The binder covered a surface built mostly from β-strands on a sporulation protein from Oscillospiraceae; the target sequence may be one domain of it. The binder, a 78-residue minibinder, paired its second strand with a target strand and laid its second helix across the neighboring side chains. Nothing here was measured: all structures and outcomes came from a computational prediction.

Target sequence: MKDKDRLGFDMGEMPLIEMTANRRITVEGSTGILRYESENIKINTNKMIISFNGRGLTVRCISCSCVEIEGFVTSVEFVC

Starting binder: SIPLSVRRLVQEYTRRIRRAAGDIPIELRVELHELGPGEYEVSFYIDFLSEDIPMEAERRFIFEVQRLVYELARRLAQ

Predicted structure:
């Protein structure tokens, strides 16, 4: 089901992102974890490095093609 | 269905991952999927059962799991 955030926002209001929500994120096409810290996890793919910043970051699943992380994510950086 | 040799290989690597955890309390679940004839994917799901695991120990464990997963994938592809 799609999020209702478009229905909850008036013109000129900034979207609210709940920073306290725990996120579970799957990175498909992963070729490896490059950095593993509670505040930062970097994941390599064929085309870019994906860097997650936040708190309490941990890996929940590893396969040869996929990594799943969980934690409070404050930002995501894509580095070519 | 999935051949016995494949199941035994996955079991071996599951044991290696459990040994790599050492005293780190984890729950480990394994999914084995046949993607096509002779093509397999194995996913290891890790639940850390303590909030007090030293980050250095957790990092070393995760990188060892990664190494073992890629080694297993190479062997499954042979």
């Amino acid at each position: 089901m799609k999020d209702k955030d478009r229905l909850g926002f008036d013109m000129g209001e900034m979207p609210l992102i709940e920073m306290t929500a725990n996120r579970r994120i799957t990175v498909e096409g992963s070729t490896g974890i490059l950095r593993y810290e509670s505040e930062n996890i970097k994941i390599n793919t064929n085309k870019m490095i994906i860097s997650f910043n936040g708190r309490g970051l941990t890996v929940r699943c590893i396969s040869c093609s996929c990594v799943e992380i969980e934690g409070f994510v404050t930002s995501v950086e894509f580095v070519c | 269905s999935i051949p016995l040799s494949v199941r035994r290989l996955v079991q071996e690597y599951t044991r290696r991952i459990r040994r790599a955890a050492g005293d780190i309390p984890i729950e480990l679940r394994v999914e084995l999927h046949e993607l096509g004839p002779g093509e397999y994917e194995v996913s290891f799901y890790i639940d850390f059962l303590s909030e007090d695991i030293p980050m250095e120990a957790e990092r070393r464990f995760i990188f060892e799991v990664q190494r073992l997963v890629y080694e297993l994938a190479r062997r499954l592809a042979q």

Each design was made from, and compared with, the current lead, initially the starting binder. The first edit, F63A, removed a ring on the binder's helix that rested against target Ile33 and Tyr36. It scored level with the current lead. Ala63 kept no stable contact, while binder Tyr70 picked up target Thr31. The ring seemed dispensable here, but the edit was not kept.

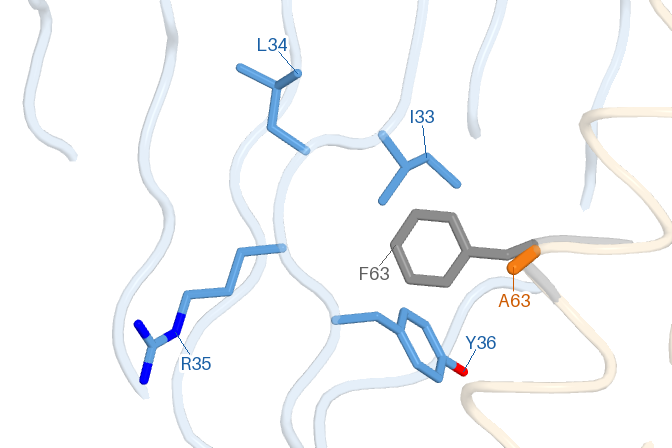
F63A beside target Ile33, Arg35 and Tyr36, with the old side chain gray, the new one orange and target residues blue. Here and below, any dashes link polar atoms that lie close in one sampled model; a bond that most other predictions lack is treated as absent in the text.

Q66Y replaced a helix glutamine that lay against target Gly32 and Ile33 and hydrogen-bonded to the Ile33 backbone. The design scored far below the current lead. The binder could not be placed reliably, perhaps because a bulky ring did not fit so close to the target backbone.

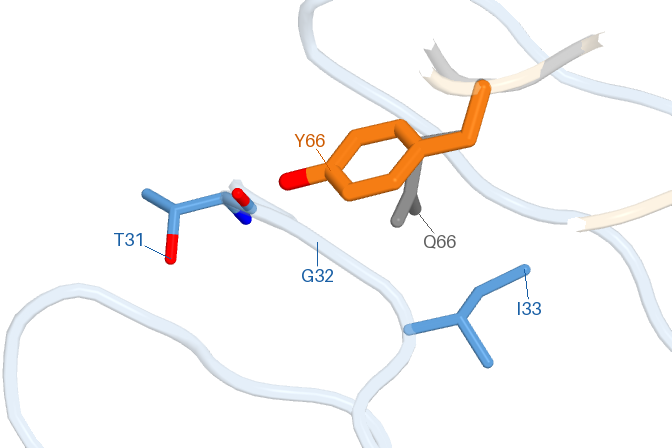
Q66Y laid onto the earlier pose, with target Thr31, Gly32 and Ile33.

F63V put valine in place of the ring touching target Ile33 and Tyr36. It came out behind in the prediction. As with alanine, the ring's contacts vanished and binder Tyr70 reached target Thr31. The contacts did not explain the difference, though β-branched valine generally suits helices less well.

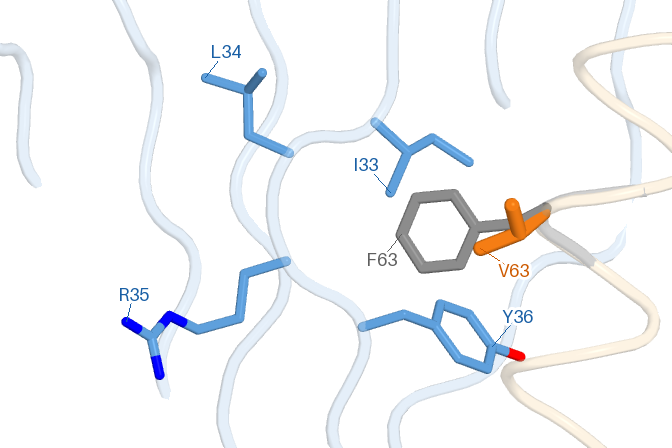
F63V with target Ile33, Arg35 and Tyr36.

Q66N shortened by one carbon the side chain that reached target Gly32 and the Ile33 backbone. By the score, it was inferior. The binder took another pose, with Asn66 touching target Pro15 and Ile17 and hydrogen-bonding to the Pro15 backbone. The original bond probably required glutamine's reach.

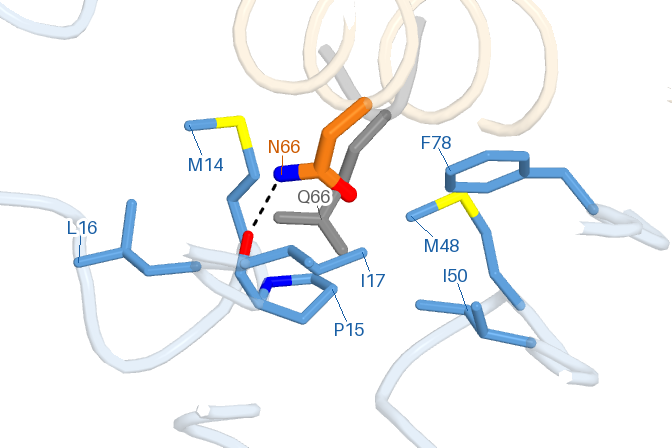
Q66N with target Pro15 and Ile17, the old binder laid onto the new pose.

I62P changed a binder helix residue that nestled against target Tyr36 and Val59. This design scored below the current lead. Pro62 met target Ile25 in an altered pose. Proline lacks the backbone NH that helices rely on, so it likely distorted the helix while also removing a hydrophobic contact.

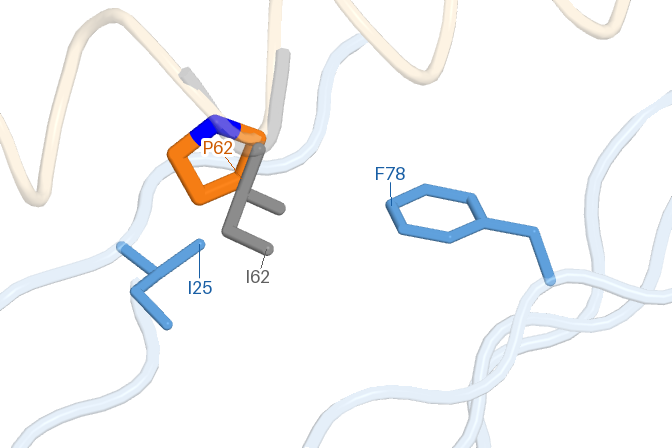
I62P with target Ile25 and Phe78, the old binder laid onto the new pose.

V69Y enlarged a helix residue touching target Ile62 and Ser63. The score was essentially unchanged, and the current lead stayed. Tyr69 kept both contacts, added target Cys64 and hydrogen-bonded to the Ser63 and Cys64 backbones. However, binder Tyr70 and Ala73 lost Cys64, and binder Glu41 lost its bond to Ser63, so gains and losses may have cancelled.

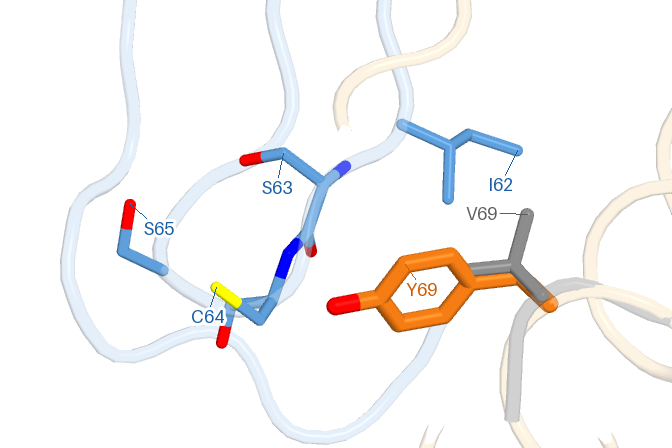
V69Y with target Ile62, Ser63 and Cys64.

S43A removed a hydroxyl from the binder's strand, where serine only grazed target Cys61, Ile62 and Ser63. The design came out ahead in the prediction and became the current lead. Ala43 touched the same residues just as lightly, so contacts offered no explanation. A nonpolar side chain may have been easier to shield from water there.

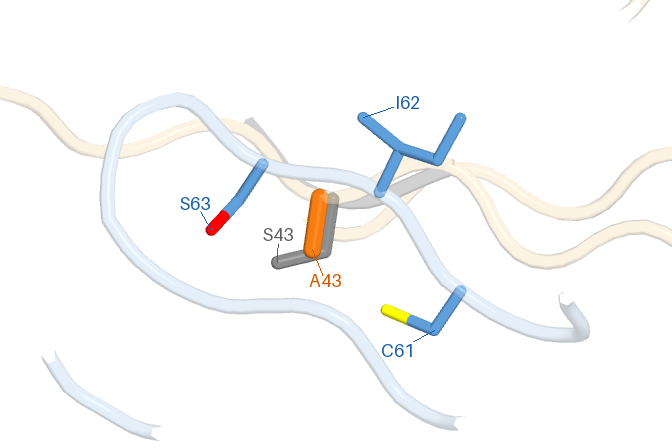
S43A with target Cys61, Ile62 and Ser63.

A43H exchanged that alanine, at the margin of target Cys61, Ile62 and Ser63, for histidine. It was far inferior by the score. The binder shifted, with His43 hydrogen-bonding to target Glu77 and touching Val79. A polar ring may have been poorly matched to the original patch.

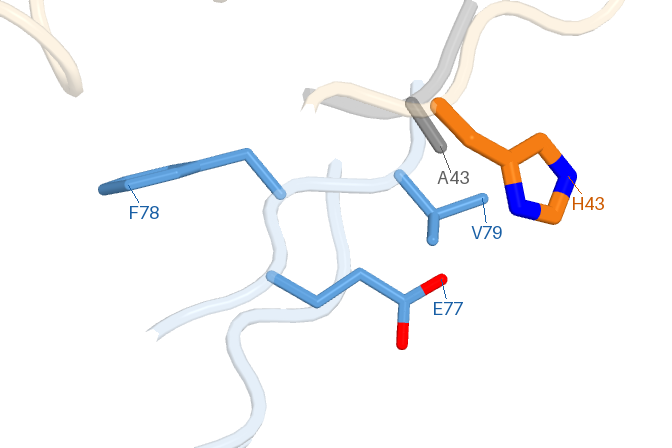
A43H with target Glu77 and Val79, the old binder laid onto the new pose.

F63V was tried again with Ala43 in place, where the phenylalanine touched target Ile33, Arg35 and Tyr36. It scored about even with the current lead and was not kept. Val63 again held no lasting contact, while binder Tyr70 settled against target Gly32. The cost of valine apparently depended on the rest of the binder.

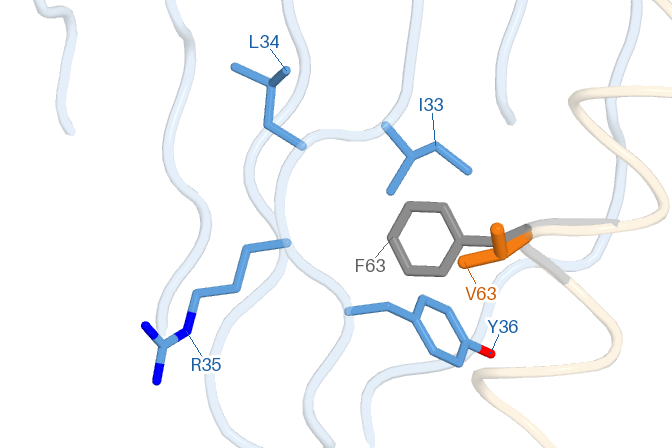
F63V with target Ile33, Leu34, Arg35 and Tyr36.

V65G stripped away a helix side chain that leaned on target Ile62. The prediction put it behind the current lead. In a changed pose, Gly65 merely brushed target Phe78. Glycine probably both loosened the helix and left a hydrophobic gap.

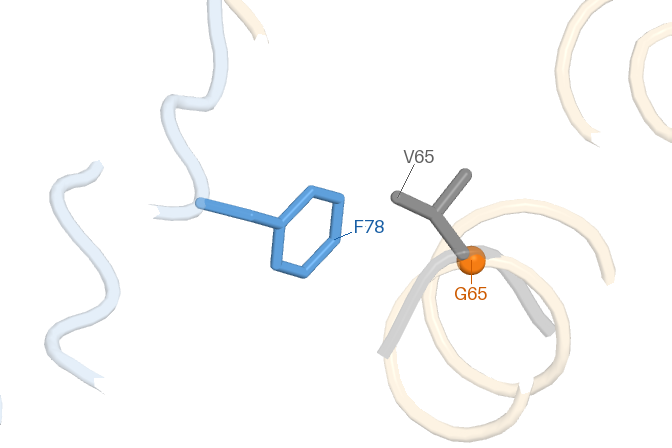
V65G with target Phe78, the old binder laid onto the new pose.

E41P replaced a strand glutamate that hydrogen-bonded to target Ser65. The score hardly moved, and glutamate was retained. Pro41 had no consistent partner, suggesting that this bond to a target loop contributed little.

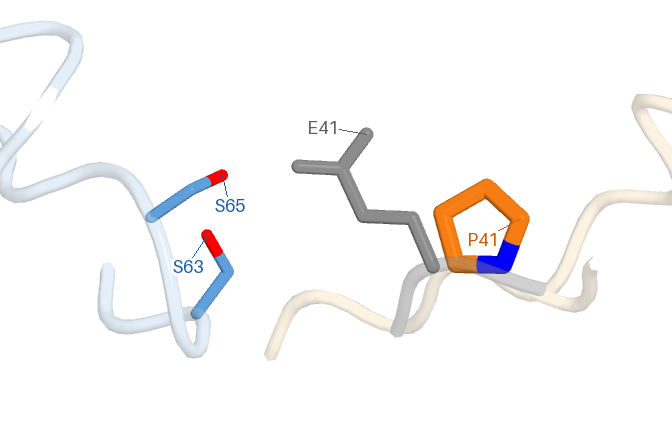
E41P with target Ser63 and Ser65.

D47A removed the carboxylate on the binder's strand that formed a salt bridge with target Arg60. The design scored below the current lead. The binder sat differently, with Ala47 faintly touching target Thr74 and Ser75. The charge pair had likely helped hold the strands in register.

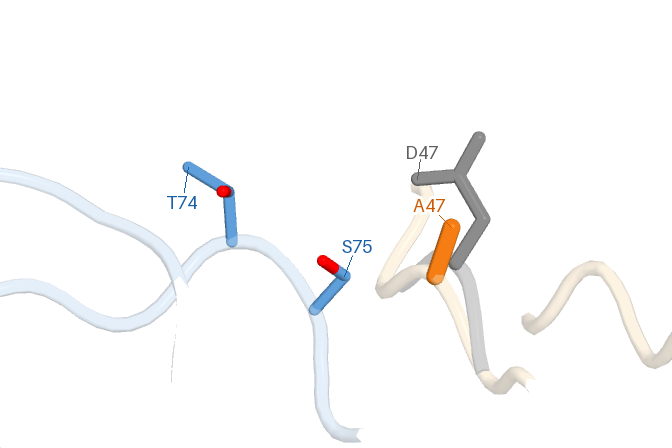
D47A with target Thr74 and Ser75, the old binder laid onto the new pose.

Y70H changed a helix tyrosine that contacted target Thr31 and Cys64 and hydrogen-bonded to their backbones and that of Gly32. Superior by the score, it became the current lead, carrying Ala43 along. His70 only skimmed those residues, so the contacts did not account for the gain. Possibly the smaller ring fitted with less strain.

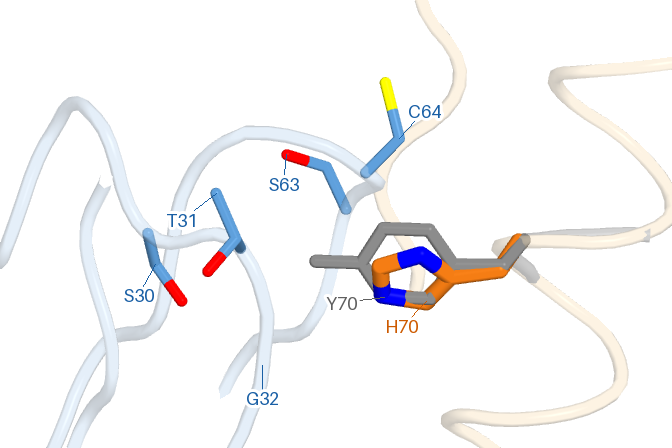
Y70H with target Thr31, Gly32 and Cys64.

F63S put a small polar residue where the ring covered target Ile33, Arg35 and Tyr36. It came out behind in the prediction. The new serine found no regular contact. Since alanine had lost contacts without penalty, serine's polarity or weaker helix preference may have mattered.

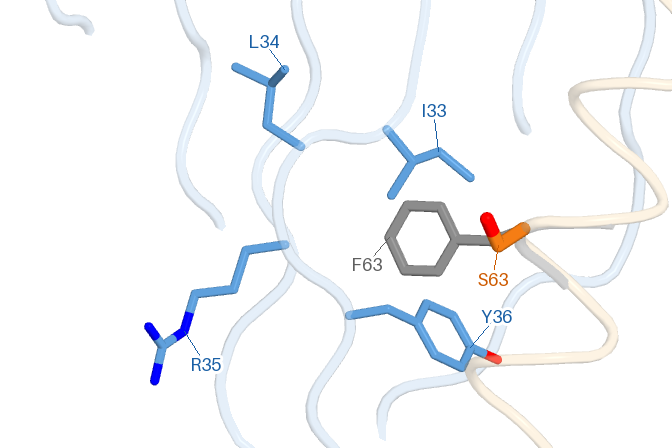
F63S with target Ile33, Arg35 and Tyr36.

E58N replaced a helix glutamate that lay against target Tyr36 and hydrogen-bonded to both it and Thr58. This design scored far below the current lead. Asn58 kept the Tyr36 interactions but lost Thr58, and the bridge from binder Asp47 to target Arg60 disappeared too. The shorter, neutral side chain seemed to unsettle a connected polar network.

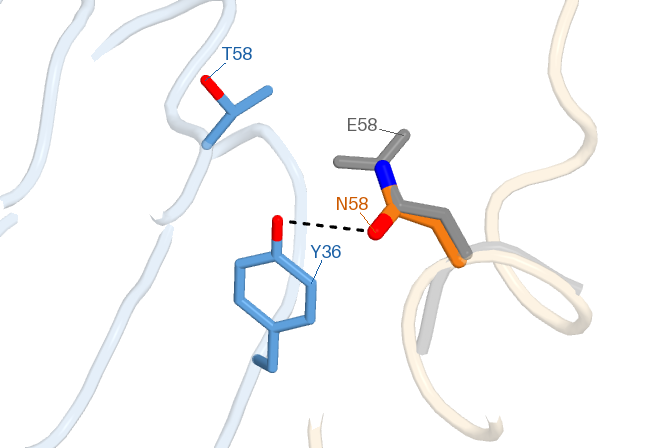
E58N with target Tyr36 and Thr58.

Y45R swapped the strand tyrosine lying over target Cys61 for arginine. It fell far behind in the prediction. Arg45 contacted target Glu77 in a different pose. A flexible cation was probably a poor cover for cysteine, and nearby target Arg60 may have repelled it.

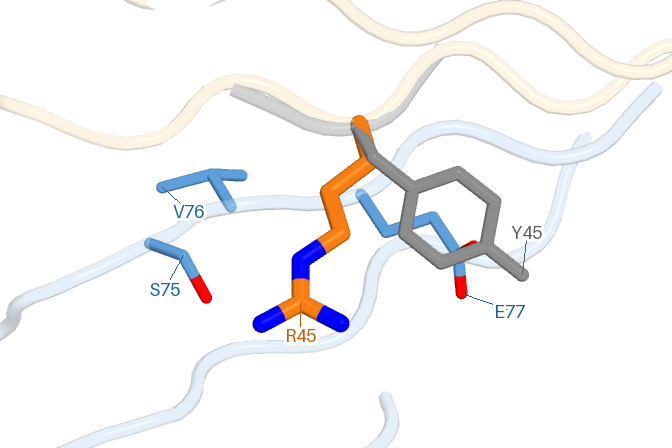
Y45R with target Ser75, Val76 and Glu77, the old binder laid onto the new pose.

I46S altered a strand residue whose backbone paired with that of target Arg60. By the score, the design was far inferior. No dependable placement emerged. Serine can form the same backbone bonds, so the likelier loss was isoleucine's strand preference or its support of the binder's fold.

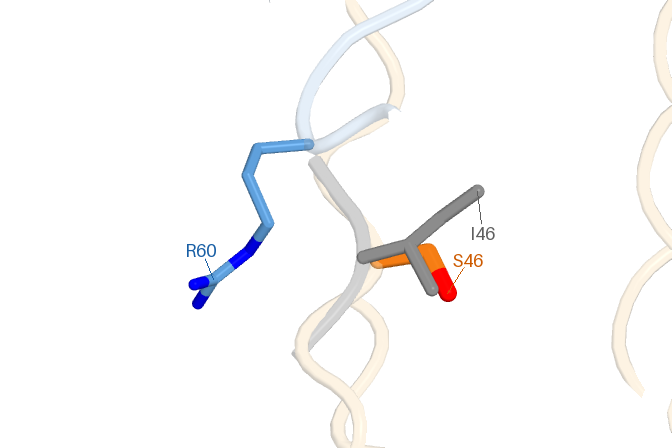
I46S laid onto the earlier pose, with target Arg60.

A43F introduced a phenyl ring where alanine scarcely reached target Cys61, Ile62 and Ser63. It scored above the current lead and replaced it. Phe43 lay against target Cys61, Ser63 and Cys66, while binder Glu41 gained contacts with Ser63 and Cys64, including a hydrogen bond to Ser63. Set beside serine, alanine and histidine, this suggested a patch that preferred nonpolar side chains and had room for a large one.

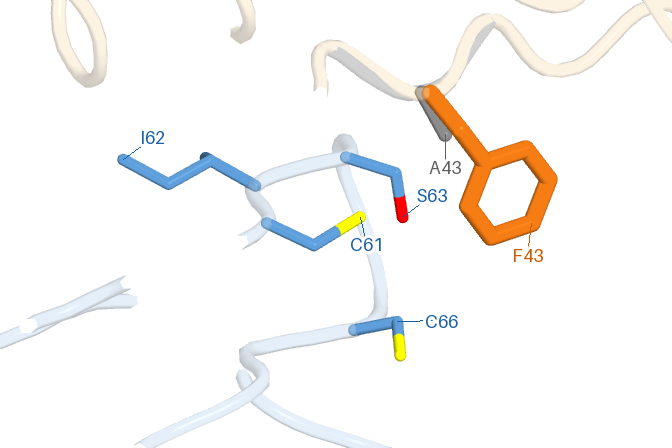
A43F with target Cys61, Ser63 and Cys66.

F63R placed a positive charge where the helix ring met target Ile33, Arg35 and Tyr36. The prediction left it far behind the current lead. The binder moved, and Arg63 formed a salt bridge with target Glu28. Repulsion from target Arg35 may explain why arginine fared worse than the small neutral replacements.

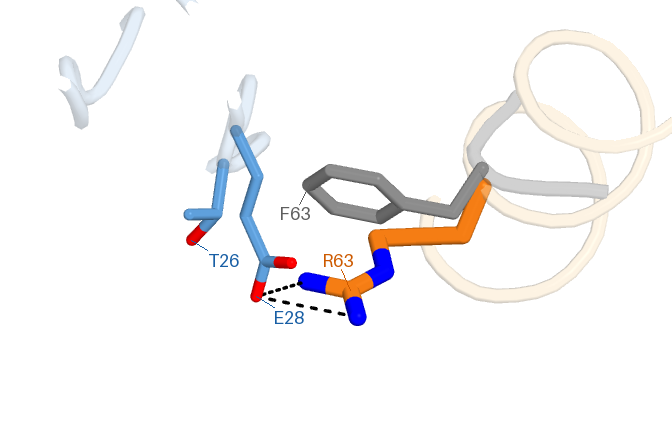
F63R with target Thr26 and Glu28, the old binder laid onto the new pose.

The best design overall carried S43F, reached by way of alanine, and Y70H. It scored far above the starting binder, and its interface was predicted with confidence.

Final binder: SIPLSVRRLVQEYTRRIRRAAGDIPIELRVELHELGPGEYEVFFYIDFLSEDIPMEAERRFIFEVQRLVHELARRLAQ

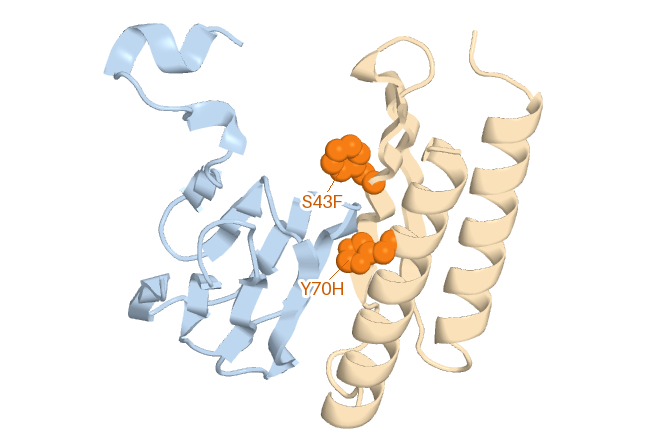
The final complex, with the target pale blue, the binder pale orange and the side chains changed by S43F and Y70H as orange spheres.

Against this target, the predictions favored a binder strand whose Phe44 and Ile46 backbones paired with target Ile62 and Arg60. Along it, they preferred a nonpolar residue at 43, best of all phenylalanine over target Cys61 and Cys66, an aromatic Tyr45 on Cys61, and an acidic Asp47 opposite Arg60.

On the binder's helix, they favored the long, acidic Glu58 linking target Tyr36 and Thr58, hydrophobic Ile62 against target Tyr36 and Val59, Val65 against target Ile62, and the Gln66 amide reaching the target's Ile33 backbone. Histidine was preferred to tyrosine at 70. Binder Met55, Arg59 and Ala73 also made contacts but were never varied, while positions 41, 69 and, less consistently, 63 tolerated change. The predictions disfavored arginine at binder positions 45 and 63, histidine at 43, serine at 46 and 63, proline or glycine at the helix positions tested, and shorter side chains at 58 and 66 or a bulkier one at 66.